# Designing a nanobody against Pseudomonas ferredoxin

An arginine on one helix of Pseudomonas ferredoxin is the landmark of this site, sitting just ahead of an exposed leucine, valine and alanine. The binder is a nanobody of 115 residues. Every structure here is predicted, and every outcome is a computed judgement of the interface that no experiment has checked.

Target sequence: MTATTPKRRRGRVAEDEIQSKPEWSQIPEHTRHVMLCTGPRCVQRGALPLWKVLRRELLVANRIETTDGVLLTRSHCQFPCNLGPVLTVYPDRCWYRVANAEDAQRLVREHLIEGQPVPDLLLNGQVS

Starting nanobody: QVQLVESGGALVQPGGSLRLSCAASGFPFSDYVTRWYRQAPGKEREWVAGMASDGSTISYEDSVKGRFTISRDDARNTVYLQMNSLKPEDTAVYYCNVYIDRDYWGQGTQVTVSS

Numbering runs sequentially along each chain, with no antibody scheme. At the start, the target's arginine, R56, forms a salt bridge with binder D54. The nonpolar patch of target L59, V60 and A61 meets binder V33, R35, W47, T57, S59 and Y99. Further out, binder Y37 hydrogen bonds to target N62, and binder D101 pairs with target K21.

Each candidate is made from the running best and compared with it. Mutations always refer to the binder.

## CDR1 and CDR2 along the target helix

The first candidate is S56->E/I100->E. S56 in CDR2 only grazes target R56, and I100 in CDR3 has no lasting contact. The modelled interface deteriorates. Neither glutamate finds a steady partner, binder R35 loses its hydrogen bond to the backbone of target L59, and binder T57 stops packing against target E57 and V60. The added charge seems to unsettle existing contacts, though either mutation could be responsible.

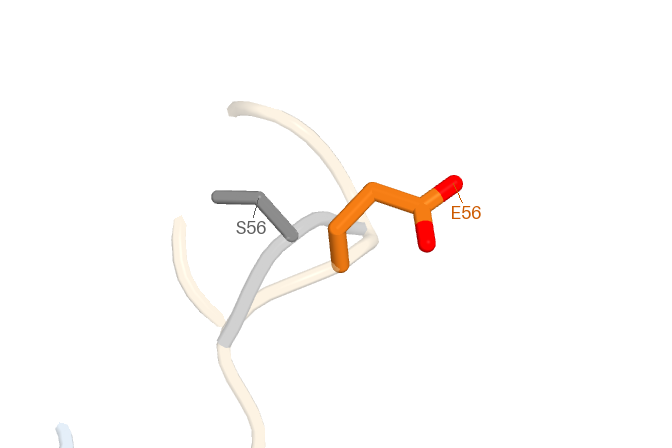
S56->E, with the old binder laid onto the new pose and no target residue near enough to draw; close-ups show the old side chain in gray, the new one in orange and target residues in blue. Here and below, any dashes link polar atoms that lie close in one sampled model; the discussion ignores those that don't recur across predictions.

Next comes G50->A/S56->D, both in CDR2, where G50 brushes target V60 and S56 brushes target R56. The modelled interface deteriorates sharply, and the binder can no longer be placed reliably. Even a methyl group may be too much beside V60, but the aspartate cannot be ruled out as the cause.

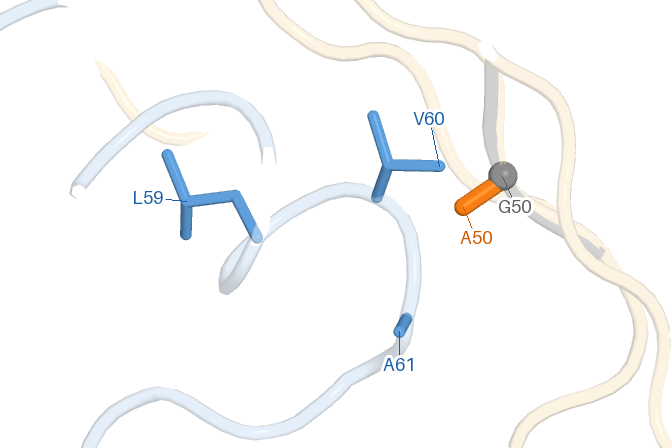
G50->A near target L59, V60 and A61, with the variant laid onto the earlier pose.

R35->H/T57->P replaces two hydrogen-bonding residues. R35 in CDR1 bonds to the backbone of target L59 and packs against that residue, while T57 in CDR2 bonds to target E57 and rests on E57 and V60. A large deterioration follows, leaving no trustworthy model of the complex. Histidine is shorter than arginine, and proline lacks a hydroxyl and constrains the backbone, so both are plausible culprits.

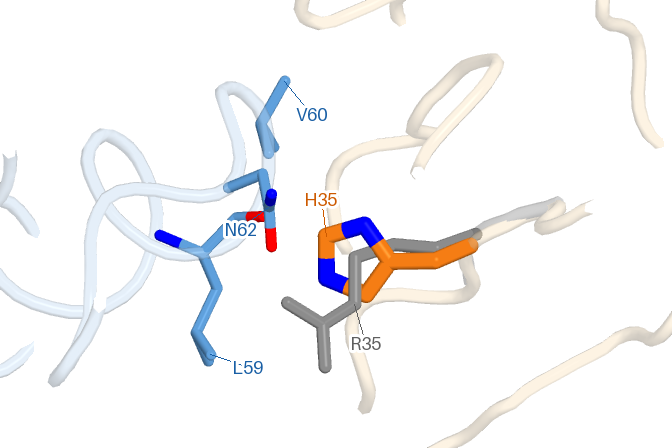
R35->H near target L59, V60 and N62, with the variant laid onto the earlier pose.

R35->F/S56->Y puts aromatic rings in place of the arginine that holds target L59 and the serine at the edge of target R56. Here the modelled interface deteriorates severely, with no dependable pose. Phenylalanine has no side-chain donor for the backbone hydrogen bond, which may matter, although the tyrosine's share is unknown.

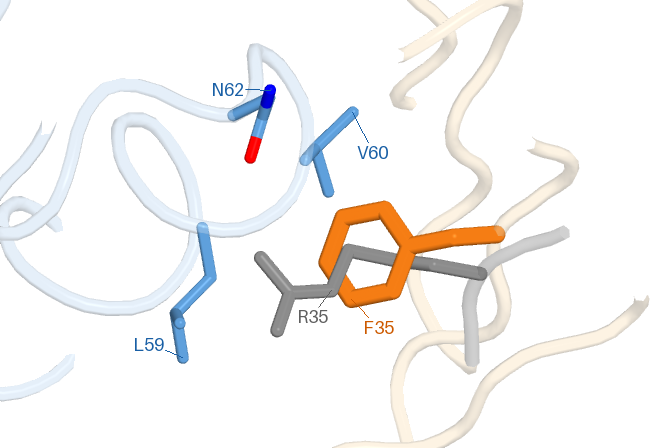
R35->F beside target L59, V60 and N62.

T57->I changes only the threonine that bonds to target E57 and packs on E57 and V60. The modelled interface deteriorates. Isoleucine lies against target R56, E57 and V60, binder Y37 adds packing on target N62, and binder S56 gains a hydrogen bond to target R56. The bond to E57 is gone, however, and the extra contacts apparently do not make up for it.

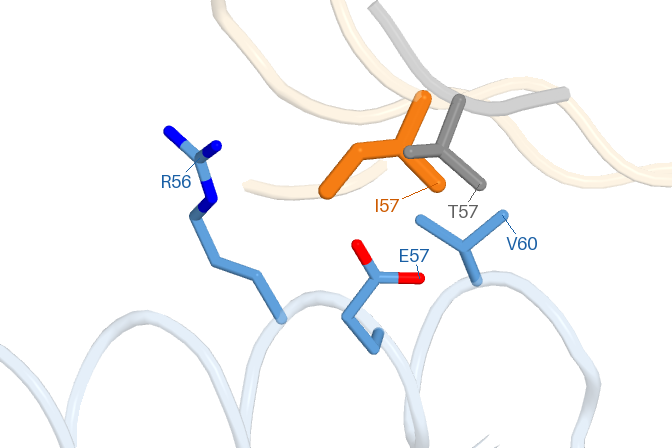
T57->I among target R56, E57 and V60.

With S56->N, the serine that skims target R56 becomes a somewhat larger polar residue. The result is a deterioration of the modelled interface. Asparagine makes no steady contact, and the neighbouring binder T57 no longer packs on target E57. Position 56 may therefore matter through the shape of the loop more than through what it touches.

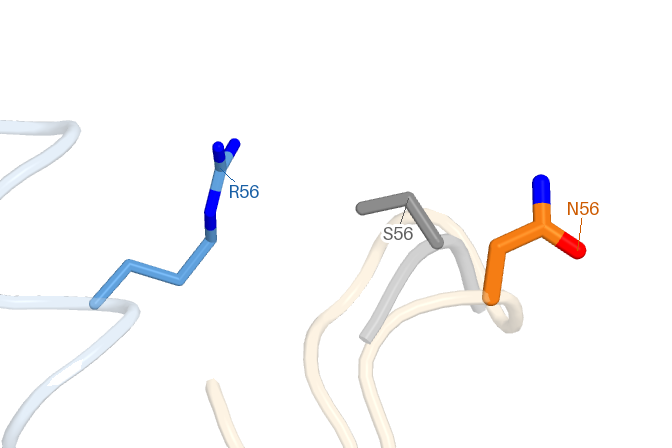
S56->N next to target R56.

S59->N alters the CDR2 serine that sits against target V60 and A61. The modelled interface deteriorates markedly. Asparagine touches the same residues, but binder R35 loses its hydrogen bond to the backbone of target L59. A larger polar group on this nonpolar surface probably nudges the binder out of register.

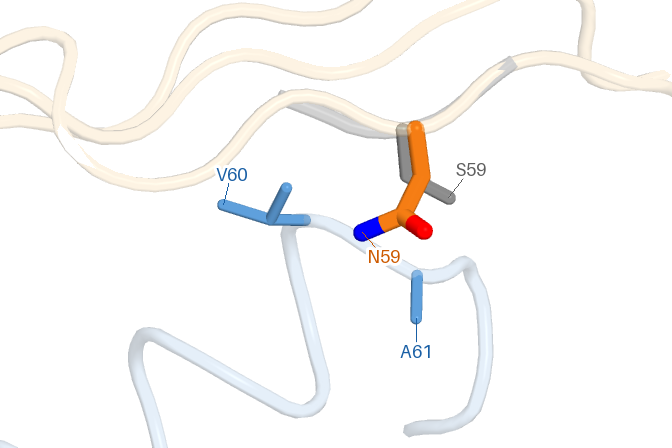
S59->N against target V60 and A61.

In V33->F/S56->Y, the CDR1 valine is nestled among target R56, L59 and V60, while the serine hardly reaches R56. The modelled interface deteriorates so far that no credible pose remains. The valine's space may be too tight for a ring, but S56->Y again prevents a clean attribution.

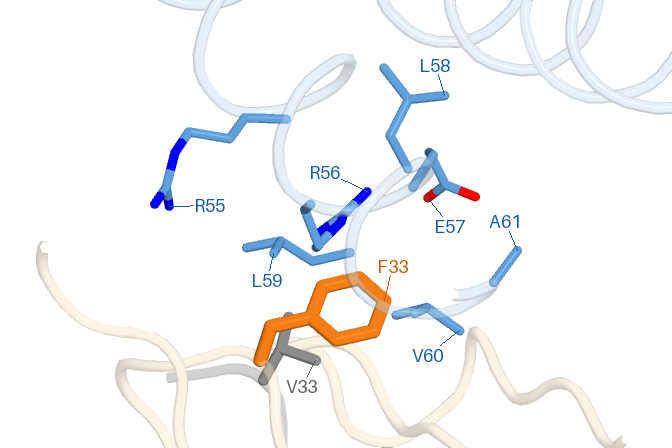
V33->F near target R56, L59, V60 and their neighbours, with the variant laid onto the earlier pose.

## The rim of CDR3 and the loop facing target R56

S53->D/R102->Y changes a CDR2 residue and a CDR3 residue, neither of which holds any steady contact. The modelled interface improves, and this candidate becomes the running best. Y102 packs against target K21 and E23, while D53 only just reaches target R56. Binder Y99 gains a hydrogen bond to target E65, although R35 loses its bond to the L59 backbone. The new packing, and the removal of a positive charge near a lysine, make position 102 the likelier source of the gain, but the two mutations are not separated.

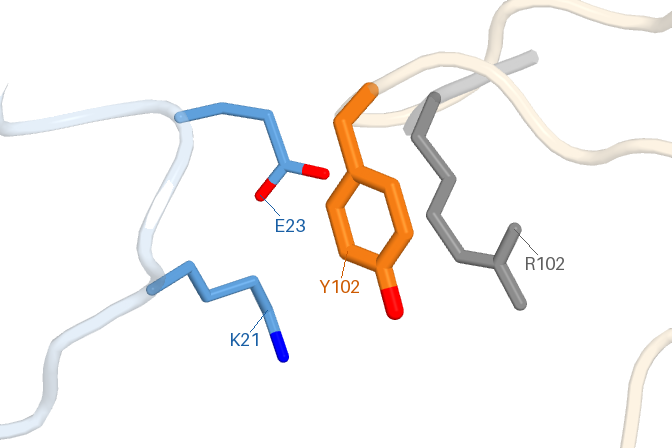
R102->Y beside target K21 and E23.

D53->W/S56->Y enlarges two CDR2 residues that each touch target R56 only lightly. The modelled interface deteriorates heavily, and the binder's position becomes uncertain. Rings can stack on arginine, but this loop may lack room for them. Every candidate so far containing S56->Y has ended this way, always with a second mutation alongside.

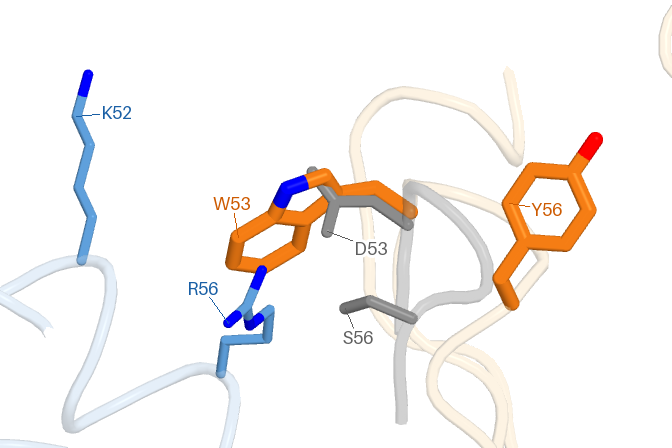
D53->W/S56->Y near target K52 and R56.

A52->G/T57->S removes a methyl group from each of two CDR2 residues. A52 packs on target R56, and T57 bonds to target E57 while packing on E57 and V60. This time the modelled interface improves, and both mutations join the running best. G52 only brushes R56 and V60, while S57 keeps the E57 hydrogen bond and now packs on R56. Binder D54 also packs on R56, at the price of approaching the like-charged E57, and binder R35 recovers its bond to target L59. Together, the smaller residues probably let the loop settle closer to the helix.

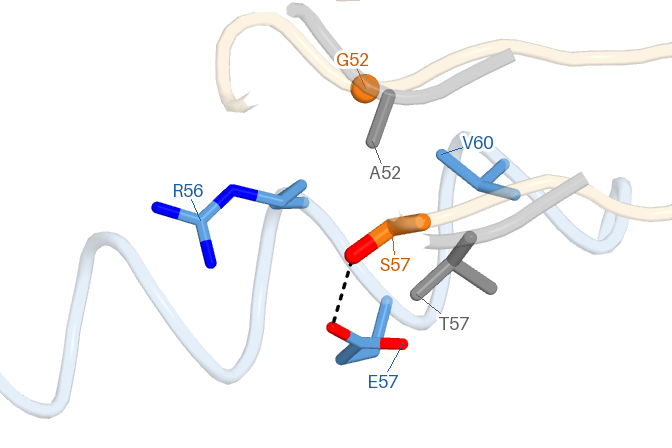
A52->G/T57->S with target R56, E57 and V60.

## Binder positions 57 and 99, facing target E57 and E65

S57->N/Y99->H changes the serine that packs on target R56 and bonds to E57, along with the CDR3 tyrosine that packs on target L59 and E65 and bonds to E65. The modelled interface deteriorates greatly. N57 retains the E57 bond but packs on V60 instead of R56. H99 stays on L59 and bonds to target R55, leaving E65 behind. Binder Y102 gains a bond to target K21, while binder S59 slips off target A61. The loss of tyrosine's reach to E65 is one plausible cause, and the extra bulk at 57 is another.

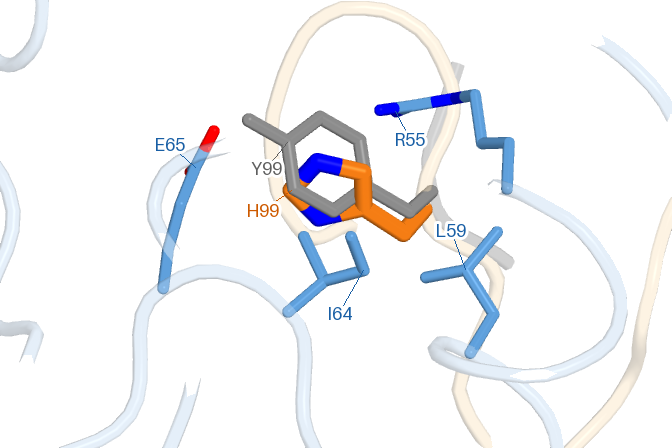
Y99->H among target R55, L59, I64 and E65.

S57->R/Y99->S swaps the same residues, the hydrogen-bond partners of target E57 and E65. Again there is a large deterioration in the modelled interface. R57 forms a salt bridge with E57, and S99 bonds to target R55 and touches L59. However, binder R35 and Y37 lose their bonds to target L59 and N62, and binder W47 leaves target A61. An attractive new charge pair seems to count for little when the core shifts.

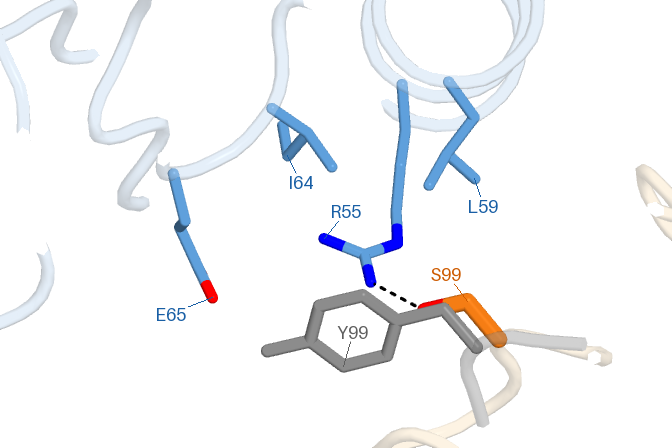
Y99->S with target R55, L59, I64 and E65.

S57->Y is a lone change to the serine lying on target R56 and bonded to E57. The modelled interface deteriorates. Tyrosine packs on target E57, V60 and the more distant R109, but makes no hydrogen bond to E57, and binder D54 stops packing on R56. As with isoleucine, a larger surface appears to be a poor trade for a short, well-placed hydroxyl.

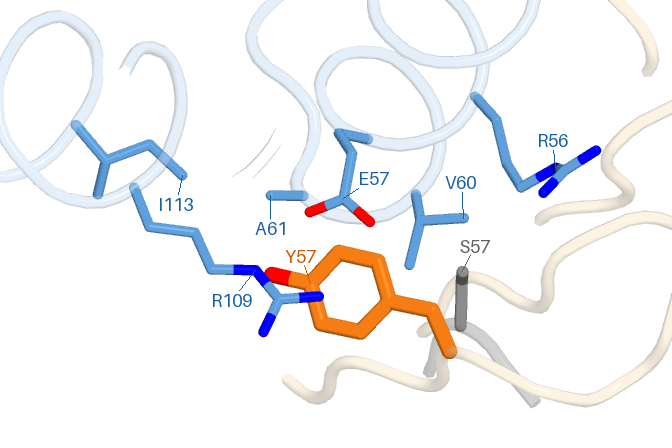
S57->Y near target R56, E57, V60, A61, R109 and I113.

## The outer loops and the L59 patch

D31->E lengthens a CDR1 aspartate that makes only a glancing contact with target K52. The modelled interface is essentially unchanged, so D31 stays in the running best. Glutamate has no steady partner, which suggests that this position contributes little with either acid.

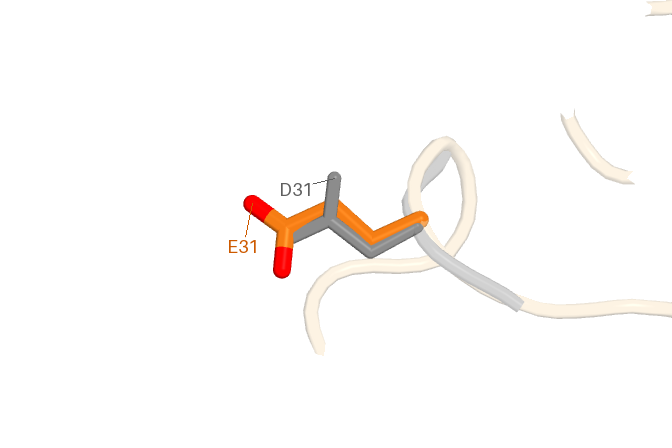
D31->E, with no target residue close enough to be drawn.

Y102->I replaces the CDR3 tyrosine that packs on target K21 and E23. The modelled interface improves, making this the running best. Isoleucine packs on the same residues, binder D101 regains the salt bridge to K21 seen at the start, and binder Y104 adds a hydrogen bond to K21. A compact nonpolar side chain probably covers the carbon stems of the lysine and glutamate while leaving its neighbours room to reach the lysine's charged tip.

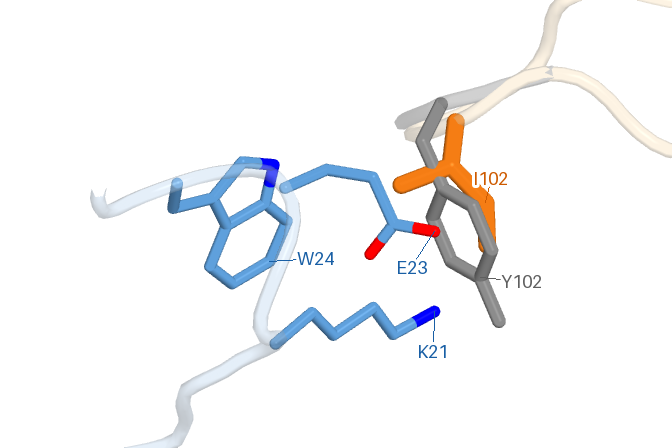
Y102->I beside target K21, E23 and W24.

S57->A/D101->N removes a hydroxyl and a charge. S57 bonds to target E57 and packs on R56, while D101 pairs with target K21, packs on W24 and makes a backbone hydrogen bond with W24. The modelled interface deteriorates steeply. A57 touches only target V60, and N101 has no lasting contact. Binder D54 loses its packing on R56, and binder I102 its packing on K21. Both loops seem to lose an anchor, and the cost cannot be divided between them.

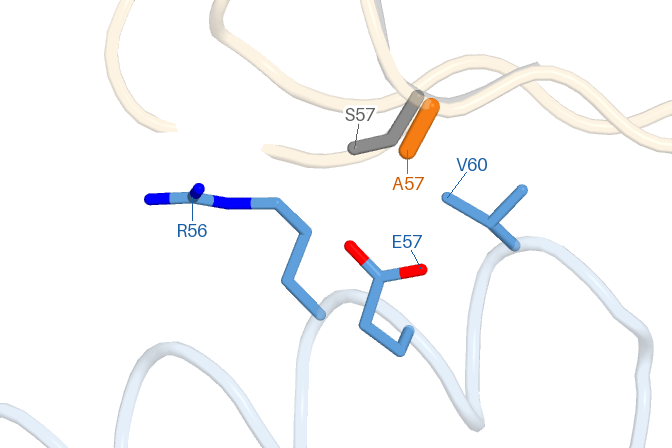
S57->A near target R56, E57 and V60.

R35->H/Y99->F changes two residues that rest on target L59. R35 also bonds to its backbone, and Y99 packs on target I64 and E65 and bonds to E65. The modelled interface deteriorates substantially. H35 preserves the arginine's contacts, whereas F99 has no steady ones. Binder D53 gains a salt bridge to target R56 and binder S57 packs on V60, but binder V33 leaves R56, Y37 loses its packing on N62, and D101 loses its backbone bond to W24. The missing tyrosine hydroxyl is the more visible problem, though histidine may contribute to the shift.

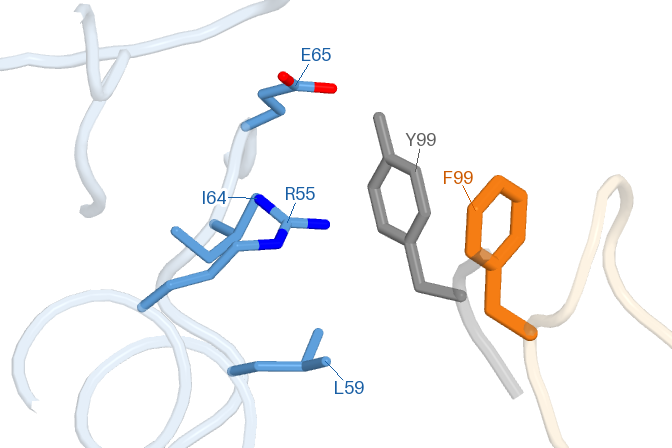
Y99->F among target R55, L59, I64 and E65.

## What this target wants from a binder

The best design overall carries A52->G/S53->D/T57->S/R102->I relative to the start. Its modelled interface is far better than the original and is predicted with confidence.

Final nanobody: QVQLVESGGALVQPGGSLRLSCAASGFPFSDYVTRWYRQAPGKEREWVAGMGDDGSSISYEDSVKGRFTISRDDARNTVYLQMNSLKPEDTAVYYCNVYIDIDYWGQGTQVTVSS

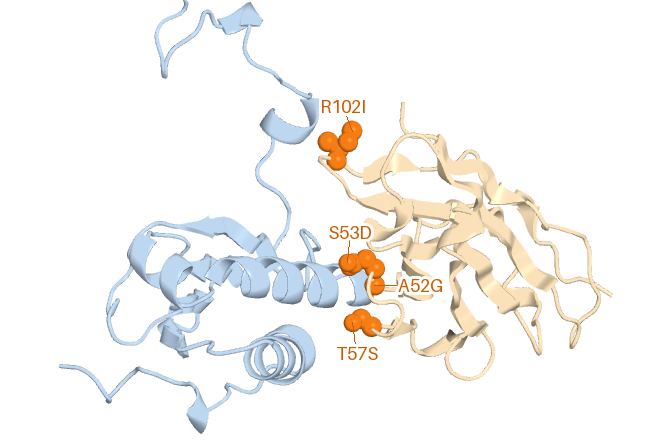
The whole final complex, with the target in pale blue, the binder in pale orange and the side chains that differ from the start as orange spheres.

At the centre, the predictions favor keeping the original fit around target L59, V60 and A61. That means compact V33 and S59 on the binder, with R35 donating a hydrogen bond to the L59 backbone. Framework Y37 and W47 cover target N62 and A61, although neither was varied. Tyrosine looks best at binder position 99, where its ring packs on target L59 and I64 and its hydroxyl reaches E65, with the caveat that every replacement came with another mutation.

Around target R56 and E57, the predictions favor a small-sided CDR2, with G52, the salt-bridging D54, and a serine at 57 to hydrogen bond with E57. At target K21, they favor a negative charge at binder position 101, a compact hydrophobic residue at 102 and the hydrogen bond from Y104.

The changes to avoid, according to these models, are larger side chains at binder positions 56, 57 and 59, and probably added bulk at 33 and 50. Be wary too of giving up the polar links to target E57, E65 and K21, since new contacts elsewhere generally do not compensate for them in the predicted complexes.